# A minibinder against a NifU domain-containing protein

The starting design was a 73-residue helical minibinder, set against a NifU domain-containing protein from Desulfobacterales.

Target sequence: MENINQLLEGHSQNYREMALQSDQYQPLRDADGYGKRTGQCGDTVEMYLRISNDTIQEVGFQIEGCLNTNACANTLAYMAKGKCMDDAWNLTSSHIIDYLETLPPHENHCADLACGAFYLALKNAQDHKQTPWKKQYQRSVPL

Starting binder: GPDLEAMSPEARREYHLERVARYDEMQARGELPSARQLKVLAEYFSGKMSAAERRAMLARYPDVRDYMRFYMQ

A model of the two together, with the target as the first chain:
Amino acid sequence: MENINQLLEGHSQNYREMALQSDQYQPLRDADGYGKRTGQCGDTVEMYLRISNDTIQEVGFQIEGCLNTNACANTLAYMAKGKCMDDAWNLTSSHIIDYLETLPPHENHCADLACGAFYLALKNAQDHKQTPWKKQYQRSVPL
Amino acid sequence: GPDLEAMSPEARREYHLERVARYDEMQARGELPSARQLKVLAEYFSGKMSAAERRAMLARYPDVRDYMRFYMQ
């Protein structure tokens, strides 16, 4: 069994905190926005957003992946909570990478994966707000 | 890449979503870099290589060069 202290050796304090964080951002039942991405390696990130007054009130996520993916998803959730929708589109994988400091460069795709899921969740939330009647007619729309 | 801070929120949204869609298209066509090729990219951008070393690396990995054109720019 691999020792968690050995996996964290040489990492920044920010990385260690985000990599070890569990249960902080649980999946949301009543999400206003949802997005899922699957990477080439099979890693997945699912993002859930609850939005009120055009502001992200809650973030939830579920991942299938390594410590690096968990660190990236937690960092993104931390940065996204409290942002208005327009400012949320400012968040990038570079912000995550800079915050963690010690994400191995060949794992930068984990930050891209988390951001991609987040962008899909933002789009999903905005689409529902702008066309709520379309959601109401979903089952009546011809194939 | 483009200066994202200079973009409107709507333009930034479309930029991010286009890149998500492009990734999915590349994945479906088998054009994404492997884990090993991602390590090549990390070395390329590490700041530890001369220009000649970078040119030699991309000559050895033309599929990485193609990925850089579409995904990282």

Binder helix 1 ran from the target's W89 and Y119 toward its R37 and Q40, while helix 2 rested on target P105, H106 and H109. All structures and binding changes here were computed predictions, not observations. Each candidate was made from, and compared with, the best design so far, called the template.

## V20A/L38V

V20A/L38V was predicted to make binding far worse. Binder V20 had packed on target R37 and L120, and binder L38 on target H109. With both shortened, no reliable complex emerged, perhaps because too little hydrophobic surface reached the target.

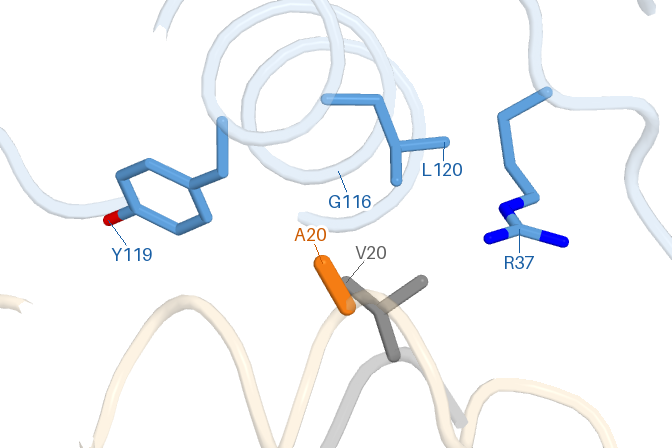
V20A beside target R37, G116, Y119 and L120, with the old side chain gray, the new one orange and target residues blue. The close-ups each come from a single predicted structure, whose polar contacts are dashed; the text counts only contacts that most of the models share.

## Y23K/M72V

The Y23K/M72V variant gained predicted affinity and became the template. Binder Y23 had hydrogen-bonded to the backbone of target Q40; lysine instead formed a salt bridge with target D112, while binder Q27 took up the Q40 bond. V72 only grazed target I97, so the charge pair was the likelier, though untested, cause.

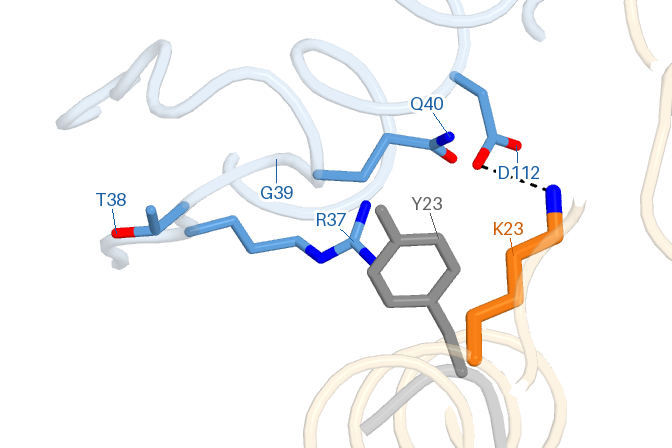
Y23K with target R37, T38, G39, Q40 and D112.

## K23F/Q27K

The model suggested that K23F/Q27K lowered affinity. Phenylalanine packed on target R37 but gave up the salt bridge to target D112, a plausible cost. Binder K27 kept a hydrogen bond to the target's T38 backbone and lost touch with its G39 and Q40.

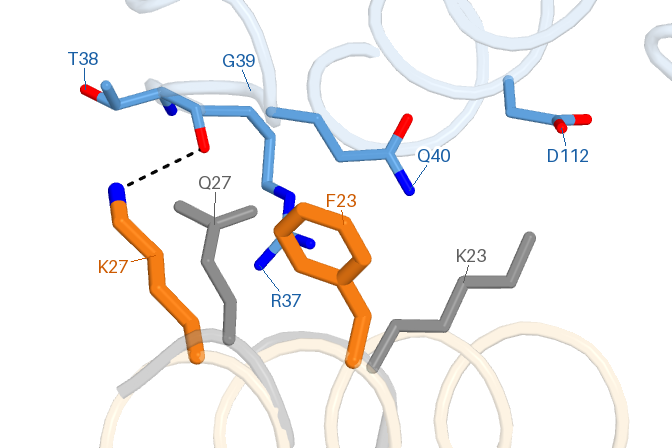
Q27K and K23F with target R37, T38, G39, Q40 and D112.

## H16M/R29S

H16M/R29S was classed as affinity-reducing in the prediction. Methionine packed on target W89 and Y119 as histidine had, but could not donate the hydrogen bond to the W89 backbone, which probably mattered. Binder Q27 also lost its backbone partners on the target. Position 29 had no steady contact either way.

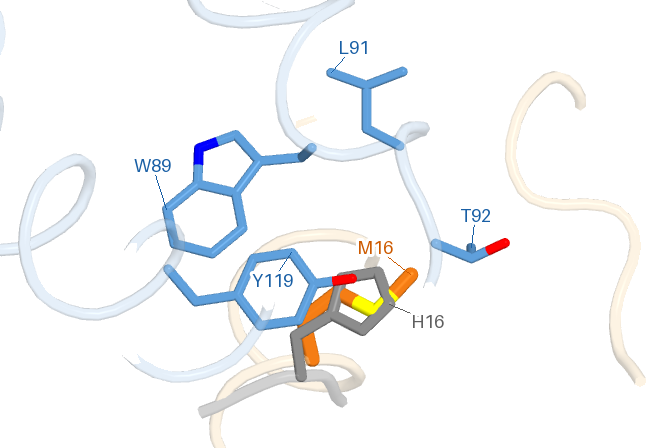
H16M with target W89, L91, T92 and Y119.

## E5Y/D24E

With E5Y/D24E, the binder was expected to bind worse. Tyrosine packed on target N90, which glutamate had only brushed, and E24 kept the salt bridge to target R37. However, binder V20 lost its packing on R37, and binder P33 its bond to target Q40. The longer acid may have shifted the fit.

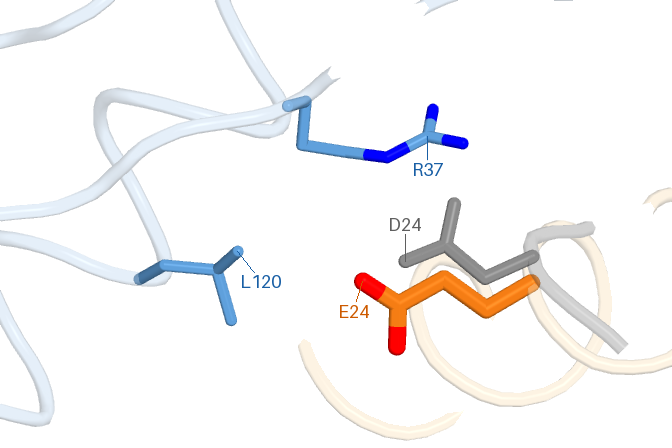
D24E with target R37 and L120.

## P9Y/H16V

The P9Y/H16V variant lost predicted affinity. Tyrosine kept proline's packing on target D86 and added hydrogen bonds to target W89 and Q126. Valine, like methionine, packed at position 16 without bonding to the W89 backbone, and binder R13 lost its salt bridge to target D127. These losses apparently outweighed the gains.

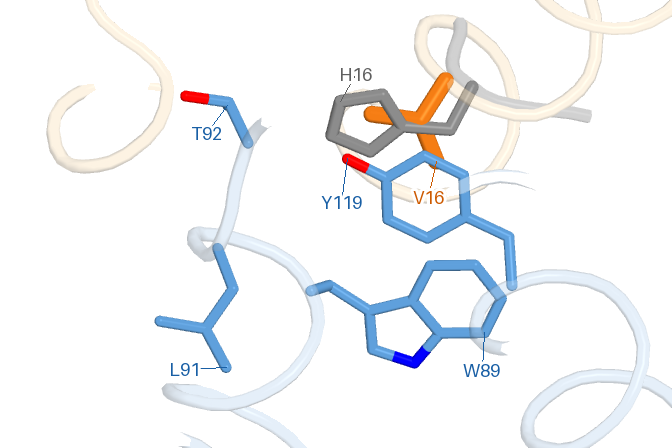
H16V with target W89, L91, T92 and Y119.

## L4R/R13M/D24F

The model put affinity far lower after L4R/R13M/D24F and found no dependable placement. Binder L4 had been marginal, but R13 and D24 had formed salt bridges with target D127 and R37. Replacing both charges with nonpolar groups likely removed two anchors of helix 1.

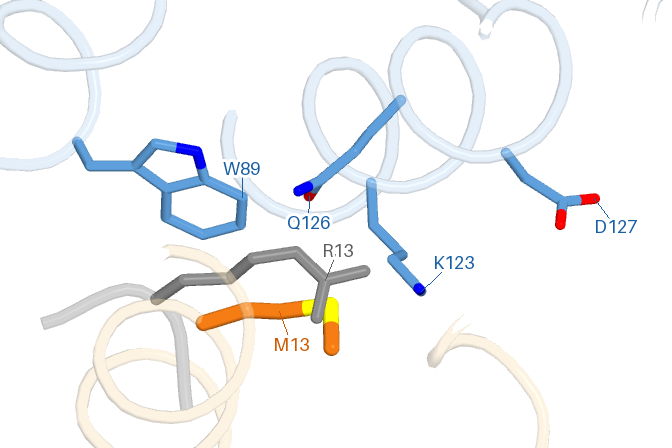
R13M with target W89, K123, Q126 and D127.

## R12N/V20D

R12N/V20D was predicted to be strongly affinity-reducing, and its position on the target was uncertain. Binder R12 had hydrogen-bonded to target N90, which asparagine might not reach. Aspartate put a charge where valine had packed against target L120, possibly a poor trade even with target R37 nearby.

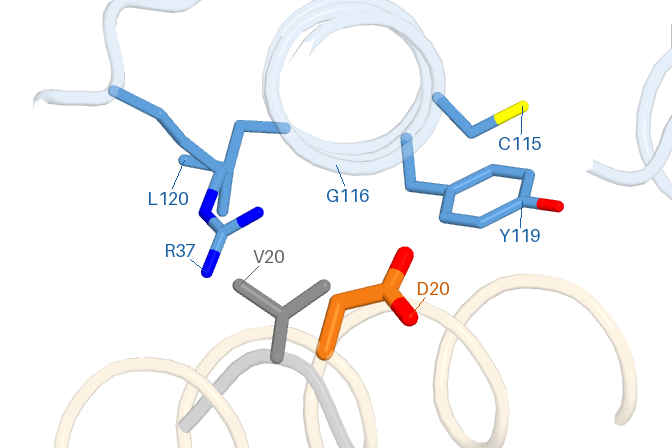
V20D, laid onto the earlier design's pose, with target R37, C115, G116, Y119 and L120.

## L4P/R12H

L4P/R12H made modelled binding far worse, with no trustworthy complex. Binder L4 had only skimmed target N90 and T92, whereas R12 had packed on and bonded to N90. A shorter residue at 12 was again suspect, although proline could also have reshaped the binder's opening loop.

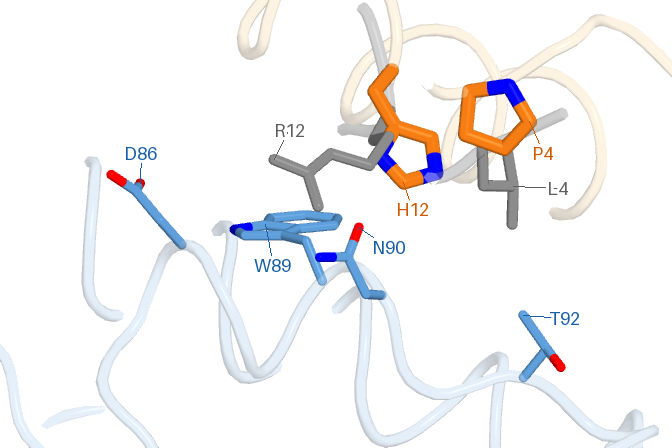
R12H and L4P with target D86, W89, N90 and T92.

## L17R/L32I

The L17R/L32I variant suffered a large loss of predicted affinity and could not be placed reliably. Binder L17 had packed on target W89, Y119 and K123, so arginine brought a charge into an aromatic patch beside a like charge. That seemed more disruptive than changing the branching of binder L32, which had rested on target Q40.

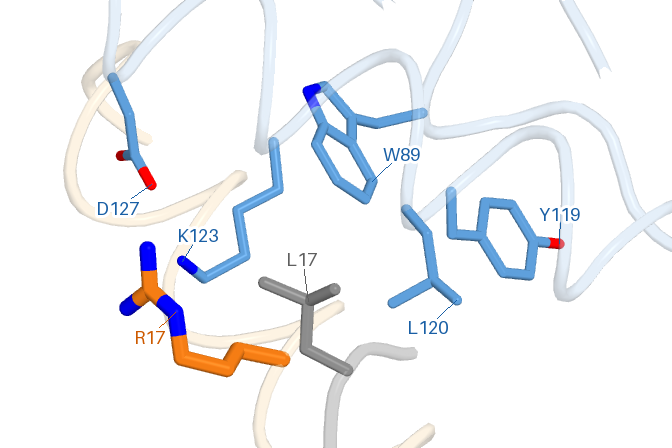
L17R, laid onto the earlier design's pose, with target W89, Y119, L120, K123 and D127.

## H16Q/Q27L/S34N

The model suggested that H16Q/Q27L/S34N raised affinity, and all three mutations were carried forward. Glutamine kept histidine's packing and bond to the target's W89 backbone, and added a hydrogen bond to target Y119. L27 gave up bonds to the target backbone but still packed on target Q40, which N34 now grazed. Binder A35 gained a backbone bond to Q40 and packing on target C41. Either region could have supplied the benefit.

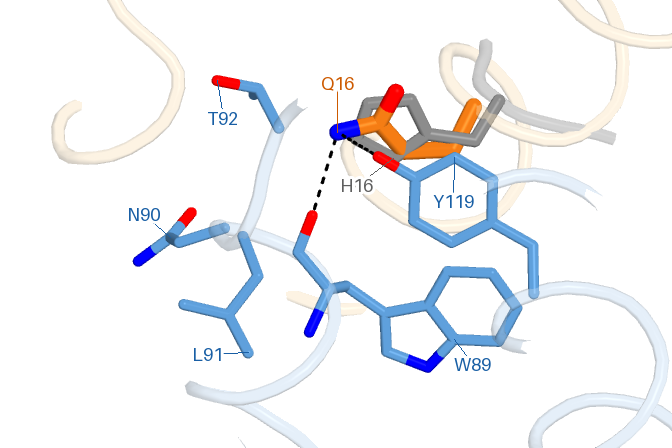
H16Q with target W89, N90, L91, T92 and Y119.

## Q37A/M49K

Q37A/M49K was predicted to be affinity-enhancing and became the template. Neither binder position touched the target steadily before or after, so the contacts did not explain the result.

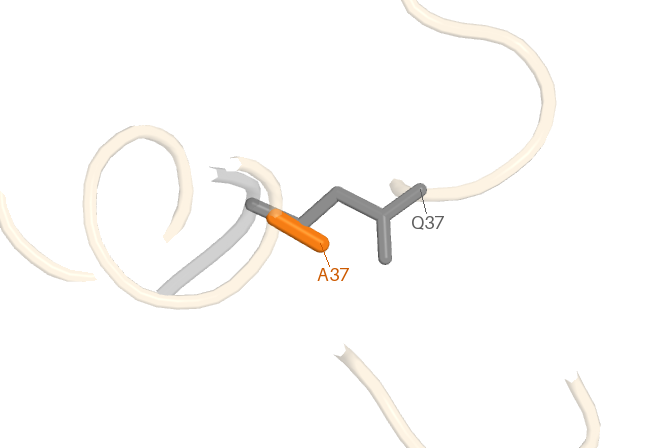
Q37A, with no target residue close enough to draw.

## E18D/L38Q/D63E

E18D/L38Q/D63E was computed to make binding far worse. Binder positions 18 and 63 lay outside the interface, but L38 had packed on target Q40, C41 and H109. Glutamine made only glancing contacts, binder A35 lost its hold on the same loop, and binder K48 lost a salt bridge to target E2. Position 38 appeared to need a sizeable nonpolar side chain.

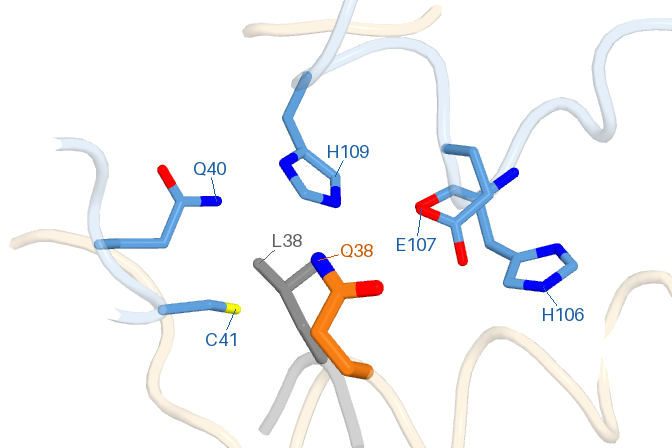
L38Q with target Q40, C41, H106, E107 and H109.

## V20T/D24E/P33K

The V20T/D24E/P33K variant lost much of its predicted affinity, leaving no credible complex. Binder V20 had lain lightly against target R37, G116 and Y119, D24 had paired with R37, and the P33 backbone had bonded to target Q40. Added polarity at 20, a longer acid or a looser loop could each have contributed.

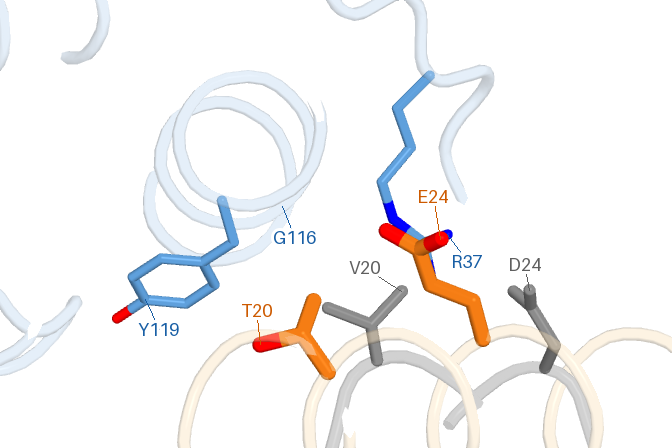
V20T and D24E, laid onto the earlier design's pose, with target R37, G116 and Y119.

## E18D/A42I/Y44F

According to the model, E18D/A42I/Y44F left affinity far lower. Binder positions 18 and 44 made no steady target contact. Isoleucine packed on target H106 and E107, which alanine had just touched, so lost contacts were no explanation. Crowding, or a less stable binder helix, was possible.

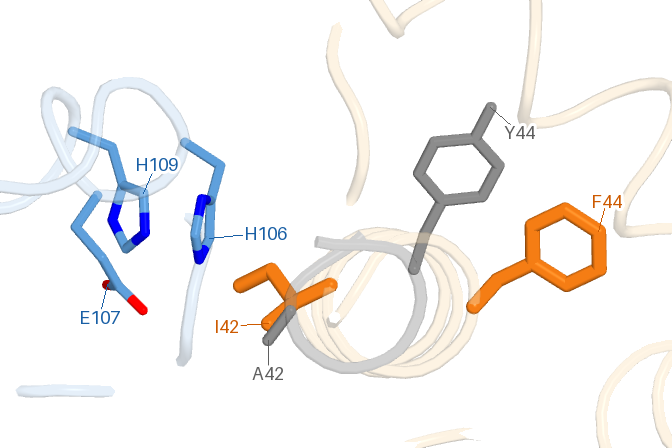
A42I and Y44F with target H106, E107 and H109.

## L38Q/Y44F/L58H

L38Q/Y44F/L58H was classed as sharply reducing predicted affinity, and its pose was unresolved. Only binder L38 had contacted the target, at Q40, C41 and H109, again pointing to a need for leucine's packing. The other mutations might have disturbed the binder's own fold.

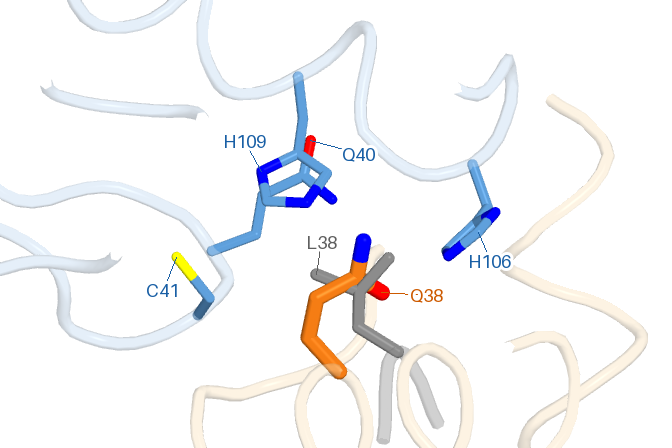
L38Q with target Q40, C41, H106 and H109.

## A42I/R60N

A42I/R60N was expected to make binding far worse. Isoleucine packed more firmly than alanine on target H106, and binder position 60 stayed out of the interface. A second large drop with different companions implicated the bulky, branched residue at 42, though it was never tested alone.

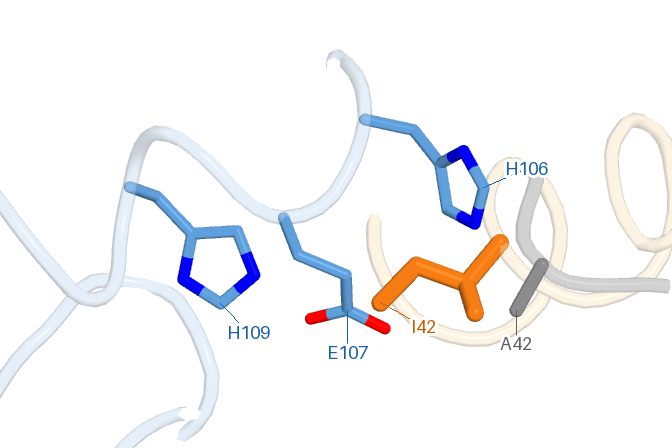
A42I with target H106, E107 and H109.

## L32S/A42S/Y71L

The L32S/A42S/Y71L variant lost heavily in predicted affinity and had no reliable placement. Binder L32 had packed on target Q40, Y71 on target P105 and H106, and A42 had lain close to H106. Shrinking two packing residues while making the third polar probably weakened both patches.

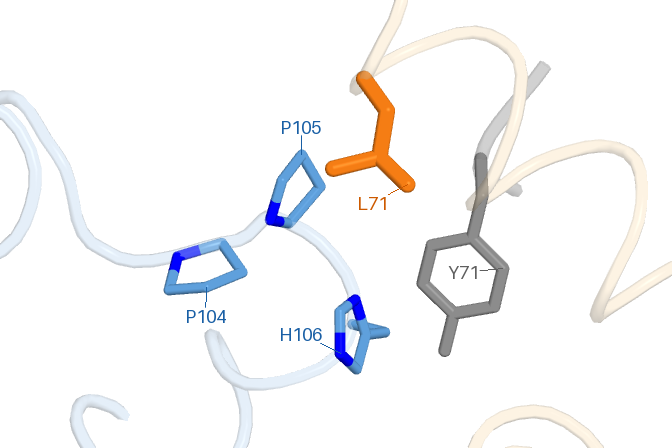
Y71L, laid onto the earlier design's pose, with target P104, P105 and H106.

## The final design

The best design carried H16Q/Y23K/Q27L/S34N/Q37A/M49K/M72V. It was predicted to bind far better than the start, with a confidently modelled interface.

Final binder: GPDLEAMSPEARREYQLERVARKDEMLARGELPNARALKVLAEYFSGKKSAAERRAMLARYPDVRDYMRFYVQ

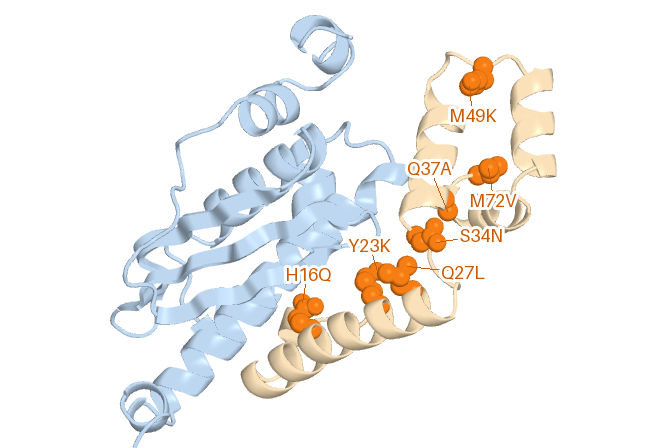
The final complex, with the target pale blue, the binder pale orange and side chains that differ from the start as orange spheres.

## What the target wanted

Because mutations always came in groups, preferences at single positions remained inferences. Around target W89 and Y119, the predictions favored leucine at binder 17 and a side chain at 16 that both packed and donated a hydrogen bond, such as glutamine. They also favored complementary charges along helix 1: binder R12 with target D87 and N90, R13 with target D127, K23 with target D112, and D24 with target R37.

At the target's Q40–C41 loop, the favored arrangement combined leucines at binder 27, 32 and 38 with backbone hydrogen bonds from P33 and A35. Binder F45 and Y71 covered target H106, with a small alanine at 42 nearby.

The predictions argued against nonpolar residues at 16, a charge at 17, shorter residues at 12, removing the salt bridges, or lengthening D24. Every candidate that replaced V20, L38 or A42 fared far worse, whether the new residue was smaller, more polar or, at 42, bulkier. Extra contacts alone did not ensure better predicted binding.